# Reading an antibody interface with a Treponema HMA domain

The starting design is an antibody Fv that sits across the strands, loops and helices of an HMA domain-containing protein from Treponema. Its light chain lies mainly against strands and a neighbouring loop, while its heavy chain covers another loop and the helices nearby. All structures and binding outcomes here are computed estimates, and none has been measured.

Target sequence: MEQKIYVAGMTGSEDEQKTAAAVSAVAGVKRCVVNFEKAQVFVDYDENTADIEKTIRDAISSCGFDVLG

Starting design: VH: QVQLVQSGAEVKETGESLNISCKVSGNSSTNYIISWVRQMPGNGLEWMGRIVMSNSQTNYRPSFQGHVTISADKSTSTAYLQWRSLKASDTAMYYCARSDISSYTGRTPKSGFQIWGQGTMVTVSS VL: EIVMTQSPLTLPVTPGAPASISCRSSQSLLLESGFTVLDWYLQKPGQSPQLLIYLASNRFSGVPDRFSGSGSGTDFTLKISRVEAEDVGVYYCMQSRIGYDFGQGTRLEIK

Predicted complex (target, then binder):
């Protein structure tokens, strides 16, 4: 399952790396690409993992950024 | 009601260290972010950086990286802004401001710096 | 960094008249999700800033309905339908797409 999640407030590559690490640590996430200039987190995940979409979004917000989509 | 109460005004000399504080009172949640915002005399607002109170994750405006340290004490609900060596250009009003971390289940997002401290004036003489 | 440019820098207004403050960003603040990540703040004389408008058009709790925000992409407007004496202060727009950048401020004055 592939999804684009929109994220406000990242300032550069360090924020991308923090976000990618946090999202990649979520059980069921296969691949993650973060682009601060697009305000975007691309994620590929196992849709059969319970509550995975919420868990991914919570992981992003715990890095200090606003999930807006 | 949630309030941000900052430490009192400071008069310091160039080269001295300083730690100013922002205490969150009346809070029922740990899921929030404290930002620090600088206002130099006669000038506008400048975001410096932030800390996630629940896990102490920090992010800085690049121009402030390495000049200041943002930290928190979760047990006292207090955020800190610290300088190891003050410069005359650090003379400014410093605000803390709170934003919430939203639970993301499709509801209307919350955004913005919703609650502000009263400010801490820092004067640095050479 | 996104450059935020406000106009005018000083806005004298007759009491009871409408006011309009412009803010322009160097990059689009519209996310593909449909949200526009622009806020408006007011700093009254001698006070801390306060949030007025978030996500371009949403009034924050307790903000009078005479305040409204609008805009698309890179051009944003804060409107006050009838200016009151308590509205005096400096108005700032702020982007949150890439970090946080404030505009230089617009001082609203009663003439």
């Amino acid at each position: 399952m592939e999804q684009k999640i929109y994220v406000a407030g990242m300032t550069g590559s360090e924020d991308e790396q923090k976000t990618a690490a946090a999202v990649s640590a979520v059980a069921g996430v296969k691949r993650c690409v973060v682009n601060f200039e697009k305000a975007q987190v691309f994620v590929d995940y196992d849709e059969n993992t319970a509550d995975i979409e919420k868990t991914i979004r919570d992981a992003i917000s715990s890095c200090g950024f606003d999930v807006l989509g | 009601q949630v309030q941000l109460v900052q430490s009192g005004a400071e008069v310091k000399e160039t080269g001295e260290s300083l730690n100013i504080s922002c205490k969150v009172s009346g809070n029922s949640s740990t899921n929030y972010i404290i930002s620090w915002v600088r206002q130099m005399p006669g000038n506008g607002l400048e975001w410096m950086g932030r800390i996630v109170m629940s896990n102490s994750q920090t992010n800085y405006r690049p121009s402030f990286q390495g000049h200041v340290t943002i930290s928190a004490d979760k047990s006292t609900s207090t955020a800190y802004l610290q300088w190891r060596s003050l410069k005359a250009s650090d003379t400014a009003m410093y605000y803390c401001a709170r934003s919430d971390i939203s639970s993301y289940t499709g509801r209307t997002p919350k955004s913005g710096f919703q609650i502000w401290g009263q400010g801490t004036m820092v004067t640095v003489s050479s | 960094e996104i450059v935020m440019t406000q106009s005018p820098l000083t806005l004298p207004v007759t009491p009871g008249a409408p006011a309009s403050i412009s803010c322009r960003s160097s990059q689009s603040l519209l996310l593909e999700s449909g949200f526009t990540v622009l806020d408006w703040y007011l700093q009254k004389p001698g006070q801390s800033p306060q949030l007025l408008i978030y996500l371009a058009s949403n009034r924050f709790s307790g903000v009078p309905d005479r305040f409204s925000g609008s805009g698309s992409g890179t051009d944003f407007t804060l409107k006050i339908s009838r200016v009151e004496a308590e509205d005096v202060g400096v108005y700032y727009c702020m982007q949150s797409r890439i970090g946080y950048d404030f505009g230089q401020g617009t001082r609203l004055e009663i003439k």

Numbering is sequential along each chain. Antibody residues are labelled heavy or light, and all others belong to the target.

Light CDR1 gathers around target Tyr6 and Leu68, and light CDR3 pairs its backbone with that of Gly9 and Met10. Heavy CDR2 reaches Asp15, Ser62 and Gly64, while heavy CDR3 rests against Arg57, Ser61, Val67 and Leu68. Each mutant is built from and compared with the baseline, the best design so far.

## Light CDR1 and the target's strands

Q: Which direction does binding move with light L31F and light S33I?

A: Upward, by prediction, and this mutant becomes the baseline. Light Leu31 touches only Leu68, whereas the broader phenylalanine also reaches Tyr6, Ala8 and Ala39. Light Ile33 trades serine's hydrogen bond to the Leu68 backbone for packing against Leu68 and Gly69. Fuller coverage of this nonpolar patch probably helps, though neither edit can take sole credit.

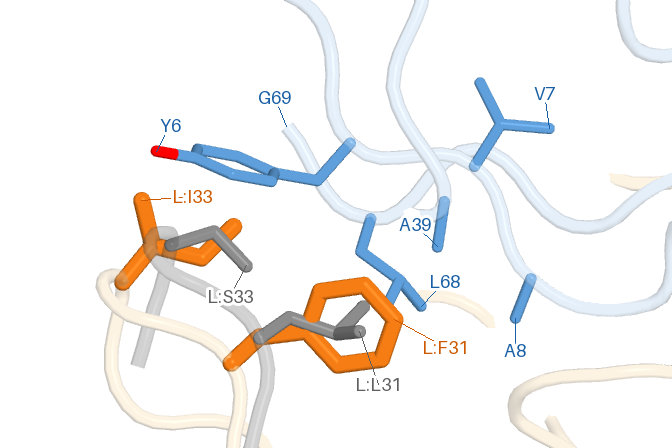
Light L31F and S33I are shown with old side chains in gray, new ones in orange, and target residues including Tyr6, Ala8, Ala39 and Leu68 in blue. These views use one predicted model apiece and draw its polar contacts as dashes; some don't hold up in repeat predictions, and the text doesn't count them.

## Around the two CDR3 loops

Q: Are heavy Y104W, heavy P109F and light F35Y worth making?

A: Probably not; binding is predicted to fall. Heavy Trp104 keeps Arg57 and adds Lys54 and Gly69, but heavy Phe109 loses proline's contact with Leu68. Light residue 35 meets Leu68 either way. Larger rings do not necessarily fit better.

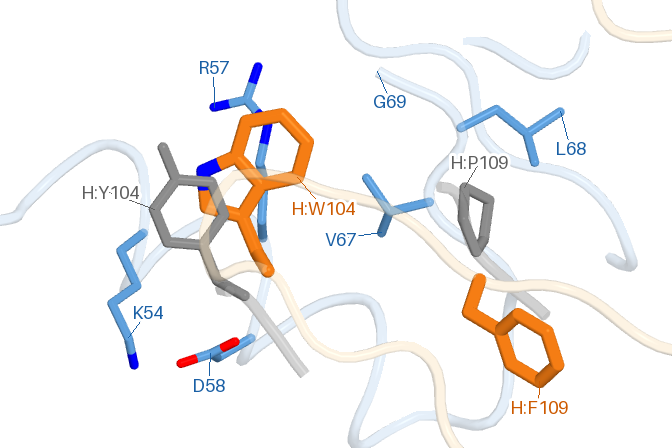
Heavy Y104W and P109F appear beside target Lys54, Arg57, Leu68 and Gly69.

Q: What's the verdict on light Y100F?

A: Very unfavourable, with much weaker predicted binding. The tyrosine only grazes Gly9 and Asp66, yet without its hydroxyl the antibody cannot be placed reliably. Those faint contacts do not explain so large a loss.

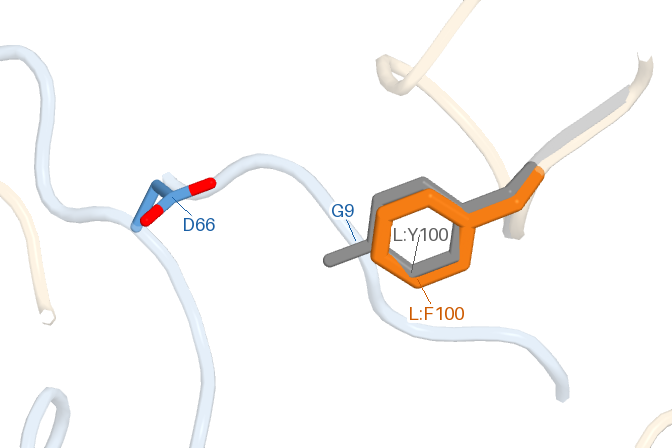
Light Y100F is laid onto the baseline pose near target Gly9 and Asp66.

Q: Which way does binding go with heavy N55E, heavy I101L and light R97L?

A: Downward, in the model. Heavy Glu55 still touches Ser62 but, unlike asparagine, cannot donate a hydrogen bond to its backbone. Light Leu97 likewise loses arginine's bond to the Lys38 backbone, while heavy residue 101 stays against Ser61. Either lost bond could contribute.

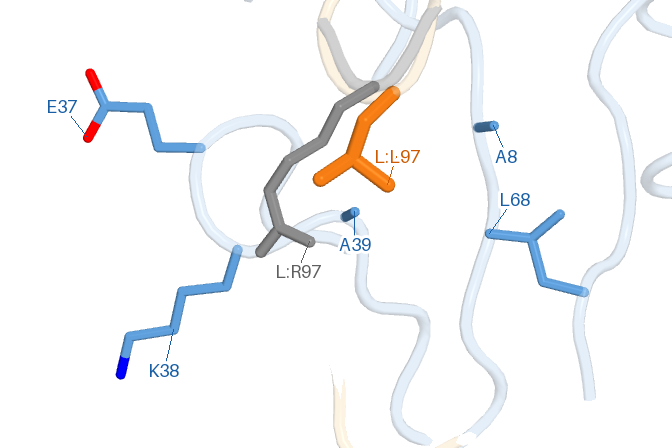
Light R97L appears with target Glu37, Lys38 and Ala39.

## The Gly64 to Asp66 stretch and its surroundings

Q: Is heavy I33R worth a try?

A: Probably, yes. A large gain in binding is predicted, and the edit joins the baseline. In heavy CDR1, isoleucine simply rests on Gly64. Arginine hydrogen-bonds to that residue's backbone and forms a salt bridge with Asp66, which also gains a bond from the heavy Ser102 backbone. A long, positive side chain seems well matched to a backbone carbonyl beside an acid.

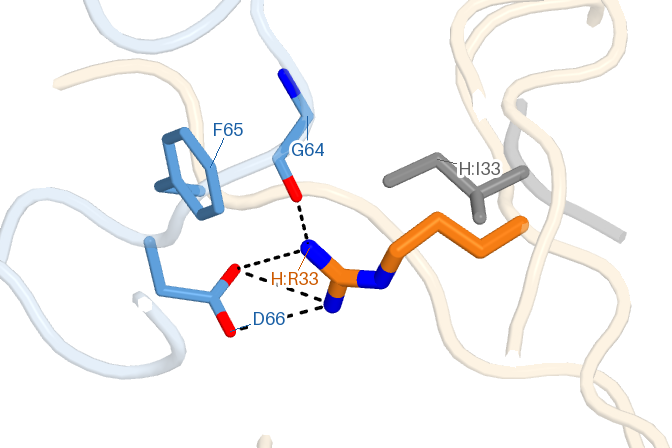
Heavy I33R is shown with target Gly64, Phe65 and Asp66.

Q: What's the verdict on heavy T105S with light F31L?

A: Unfavourable: modelled binding weakens. Heavy residue 105 has no lasting target contact in either form. Light Leu31 keeps Tyr6 and Ala39 but lets go of Val7, Ala8 and Leu68, making the missing ring the likelier cause.

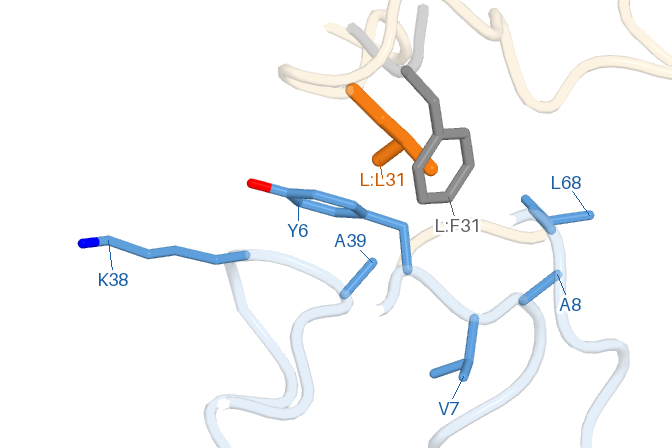
Light F31L appears among target Tyr6, Val7, Ala8, Ala39 and Leu68.

Q: Where does binding move with heavy R50G and light Y100S?

A: Downward, the prediction says. Glycine removes heavy Arg50's hydrogen bond to the Cys63 backbone and its packing against Gly64. Light Ser100 loses tyrosine's glancing contact with Gly9. The two effects cannot be separated here.

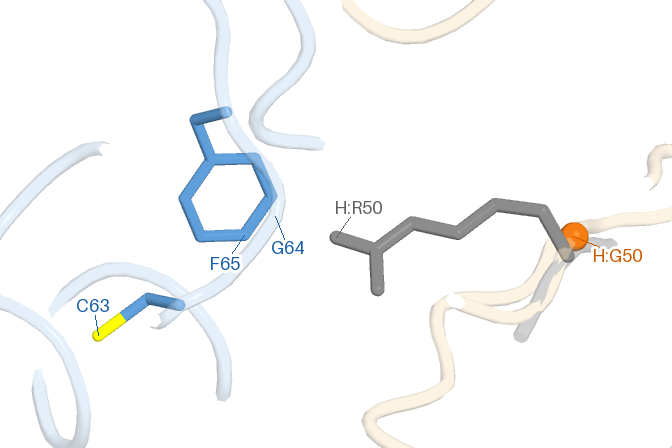
Heavy R50G is shown beside target Cys63, Gly64 and Phe65.

Q: Would heavy R33Y, light I33E and light V37A pay off?

A: Probably not; predicted binding falls steeply, and no dependable pose emerges. Tyrosine cannot reproduce heavy Arg33's salt bridge, and glutamate puts a charge where light Ile33 lies against Tyr6 and Leu68. Both are plausible costs, while light Val37 has only a faint Leu68 contact to lose.

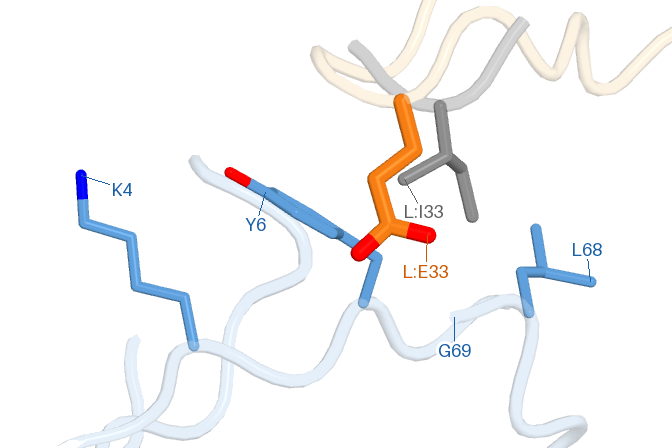
Light I33E appears with target Lys4, Tyr6, Leu68 and Gly69.

Q: How do heavy R33K and heavy Y104L fare?

A: Neutrally. Computed binding is about the same, so the baseline stays. Lysine preserves the Gly64 backbone bond and the Asp66 salt bridge, which supports a role for positive charge here. Heavy Leu104 gives up tyrosine's contact with Arg57 and lies along Val67, Leu68 and Gly69.

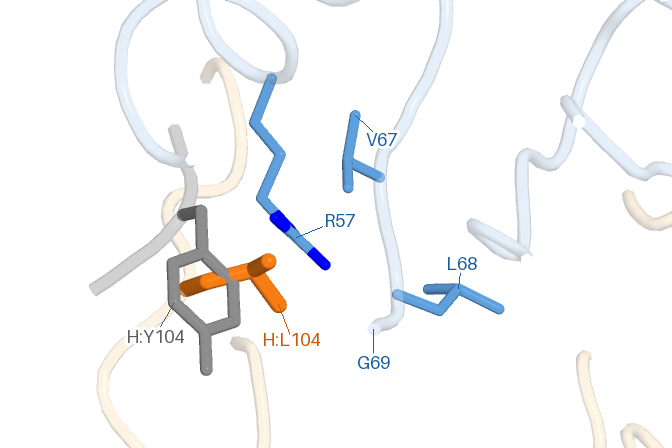
Heavy Y104L is shown with target Arg57, Val67, Leu68 and Gly69.

## Around Tyr6, Asp15 and Val67

Q: Which direction does binding take with light E32L?

A: Downward, by prediction. Glutamate both lies against Tyr6 and hydrogen-bonds to it, whereas leucine keeps only the packing. This suggests that the target's tyrosine wants a polar partner as well as cover for its ring.

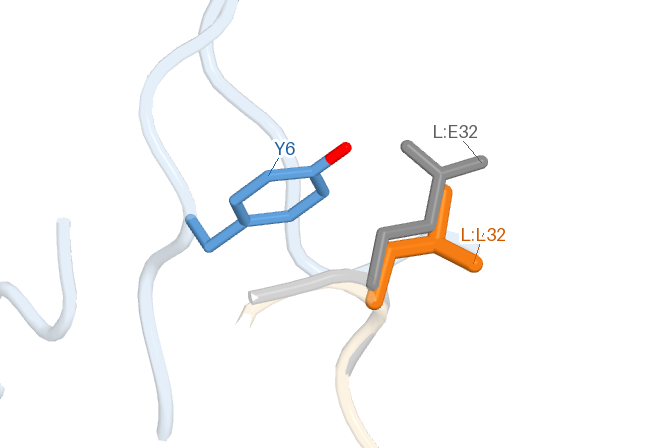
Light E32L appears beside target Tyr6.

Q: Consider heavy S54D, heavy N59Q and light I33S. Worth it?

A: Probably, yes. A gain is predicted, and all three enter the baseline. Heavy Gln59 keeps asparagine's hydrogen bond to Asp15, exchanges the Thr11 bond for one to the Gly9 backbone, and settles against Asp15 and Phe65. Light Ser33 trades packing for its original bond to the Leu68 backbone, and heavy residue 54 still makes no stable contact. Glutamine's extra reach may be responsible, but it is not tested alone.

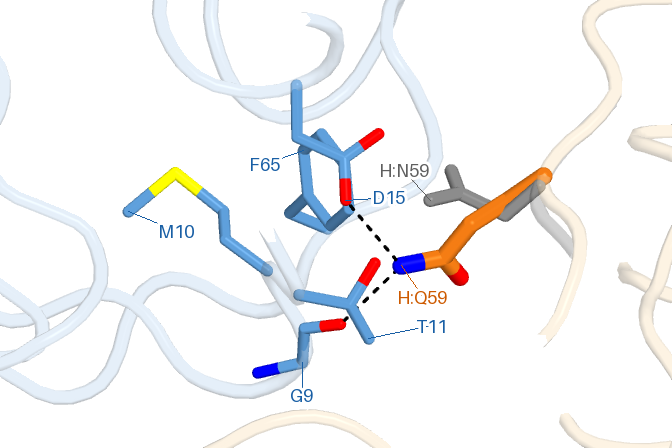
Heavy N59Q is shown with target Gly9, Thr11, Asp15 and Phe65.

Q: What's the verdict on heavy I101A, heavy Y104A and light Y100G?

A: Strongly unfavourable, with far weaker binding expected. Heavy Ala101 only skims Ser61 and Asp66, where isoleucine sits against Ser61 and Gly64. Heavy Ala104 touches Arg57 and Val67 but loses the backbone pairing with Val67 and the Leu68 contact. Light Gly100 no longer brushes Gly9. Removing so much bulk may leave gaps and loosen both CDR3 loops.

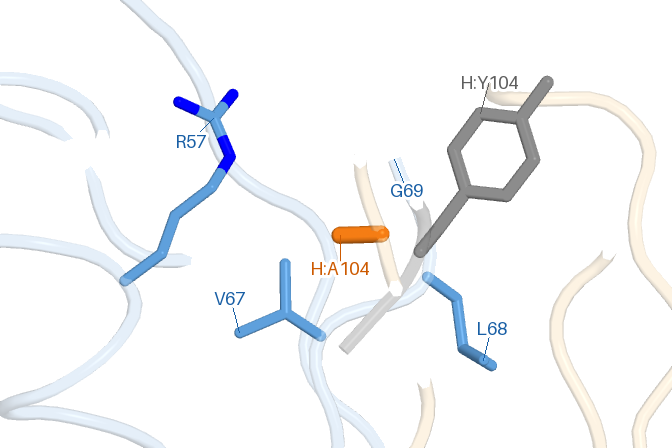
Heavy Y104A appears with target Arg57, Val67 and Leu68.

Q: Which way does binding move with heavy N55T, heavy Q59S and light V37I?

A: Nowhere; the prediction stays roughly flat, and the baseline stands. Heavy Thr55 preserves the bond to the Ser62 backbone. Heavy Ser59 still bonds to Asp15 but loses Gly9 and Phe65, while light Ile37 meets Leu68 more fully than valine does. Gains and losses may cancel.

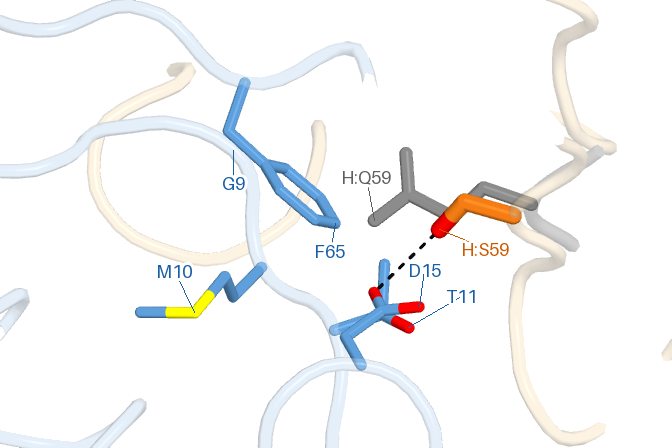
Heavy Q59S is shown near target Gly9, Asp15 and Phe65.

## The light-chain loops and their neighbours

Q: Is light R97L worth making on its own?

A: Not for binding; no real change is expected, and it is not kept. The bond to the Lys38 backbone goes, but the backbone pairing with Gly9 and the Ala39 contact remain. The earlier loss involving this edit therefore more likely reflects its heavy-chain companions, although the baseline has since changed.

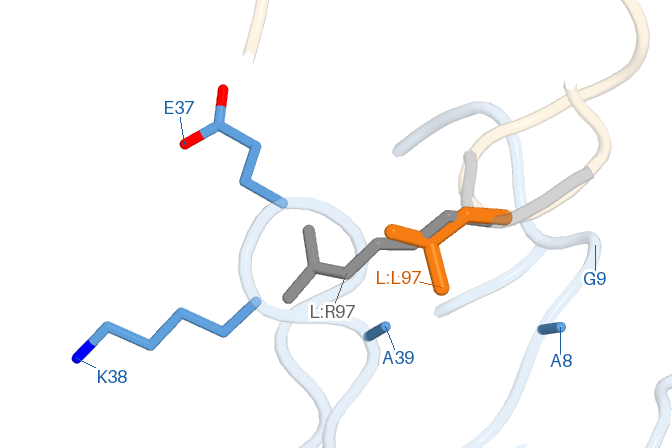
Light R97L appears beside target Gly9, Lys38 and Ala39.

Q: What's the call on light S33V?

A: Neutral. Predicted binding is essentially unchanged, so serine stays. Valine replaces the hydrogen bond to the Leu68 backbone with packing against Tyr6 and Leu68, apparently an even trade.

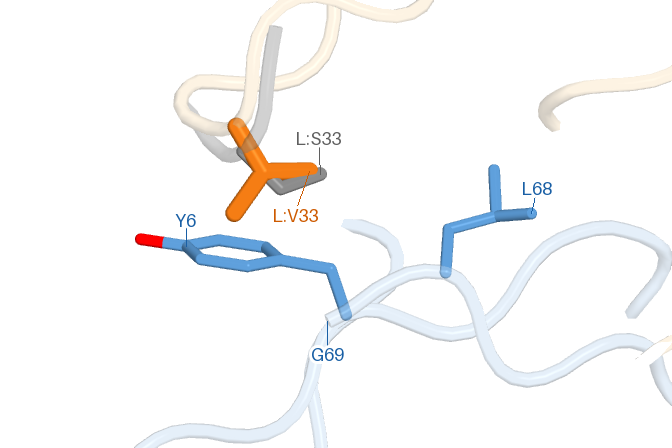
Light S33V is shown with target Tyr6, Leu68 and Gly69.

Q: Where does light R97N take binding?

A: Nowhere much, in the model, and arginine stays. Asparagine loses the Lys38 and Ala39 contacts yet keeps the backbone pairing with Gly9. As with leucine, the main chain seems to do the work at this position.

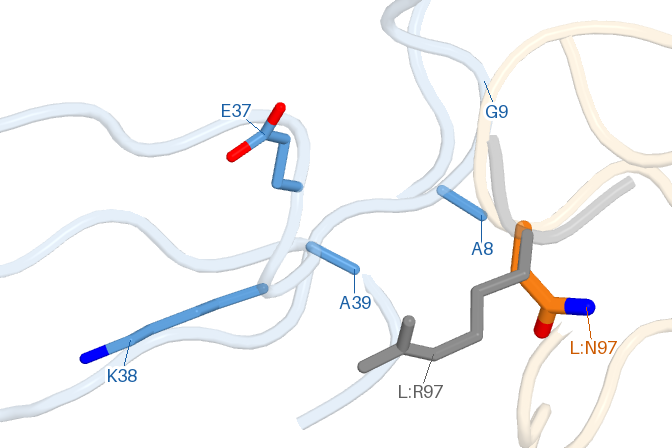
Light R97N appears with target Gly9, Lys38 and Ala39.

Q: Are heavy R50V, light S33G and light I98E worthwhile?

A: Probably not; a large fall in binding is predicted, and the mutant has no trustworthy placement. Valine cannot make heavy Arg50's bonds to the Cys63 and Gly64 backbone, and glycine lacks light Ser33's hydroxyl. Glutamate replaces light Ile98, which lies against Phe36 and Glu37, so like charges may repel. Any of these could contribute.

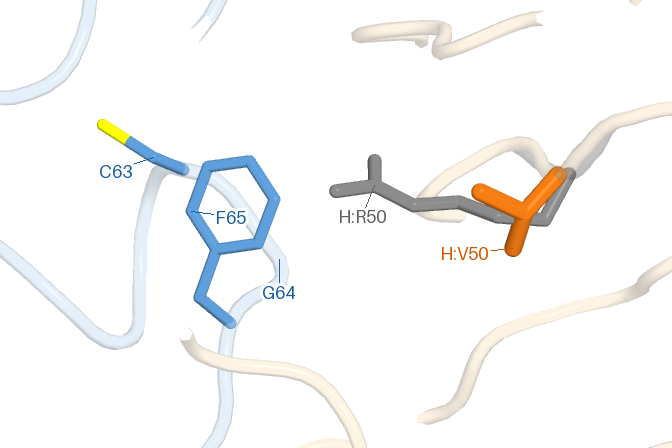
Heavy R50V is laid onto the baseline pose beside target Cys63, Gly64 and Phe65.

## The whole interface

The best design is the baseline formed by heavy S54D, heavy N59Q and light I33S. It differs from the start by heavy I33R, S54D and N59Q and by light L31F, since light residue 33 has returned to serine. Its interface is modelled with confidence, and its predicted binding is far better than the starting design's.

Final design: VH: QVQLVQSGAEVKETGESLNISCKVSGNSSTNYRISWVRQMPGNGLEWMGRIVMDNSQTQYRPSFQGHVTISADKSTSTAYLQWRSLKASDTAMYYCARSDISSYTGRTPKSGFQIWGQGTMVTVSS VL: EIVMTQSPLTLPVTPGAPASISCRSSQSLLFESGFTVLDWYLQKPGQSPQLLIYLASNRFSGVPDRFSGSGSGTDFTLKISRVEAEDVGVYYCMQSRIGYDFGQGTRLEIK

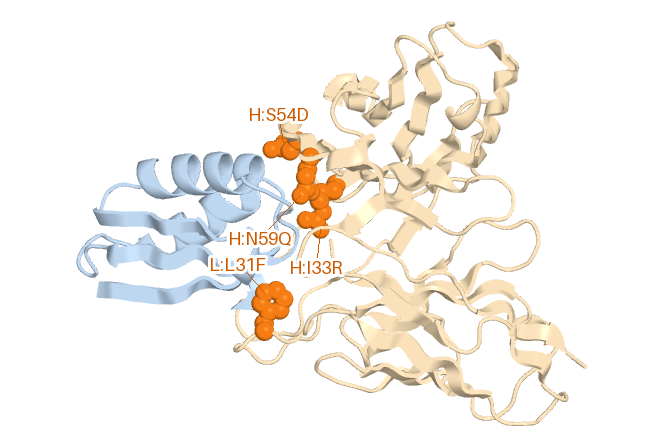
The final complex shows the target in pale blue and the antibody in pale orange, with side chains that differ from the start as orange spheres.

The predictions most clearly favour a long, positive side chain at heavy 33, facing target Asp66 and the Gly64 backbone. Arginine supplies it, and lysine appears able to substitute. Around it they favour hydrogen-bond donors: heavy Arg50 for the Cys63 and Gly64 backbone, asparagine or threonine at heavy 55 for Ser62, and a polar residue such as glutamine at heavy 59 for Asp15. The evidence for these three comes from combined edits.

On the strands, the predictions favour an aromatic ring at light 31 over Tyr6, Ala8 and Leu68, with a hydrogen-bonding partner for Tyr6 at light 32. They also favour keeping light Tyr100, nonpolar bulk at light 98 and heavy 101, and the backbone pairing of light CDR3 with Gly9 and Met10. Light 97 tolerates arginine, leucine or asparagine, and light 33 accepts serine or valine.

The changes to avoid, by these predictions, are removing the positive charge facing Asp66, stripping the polar group from light 32 or light 100, and shrinking several CDR3 side chains together. Acids at light 33 or light 98 are also suspect, though each appears only alongside other edits.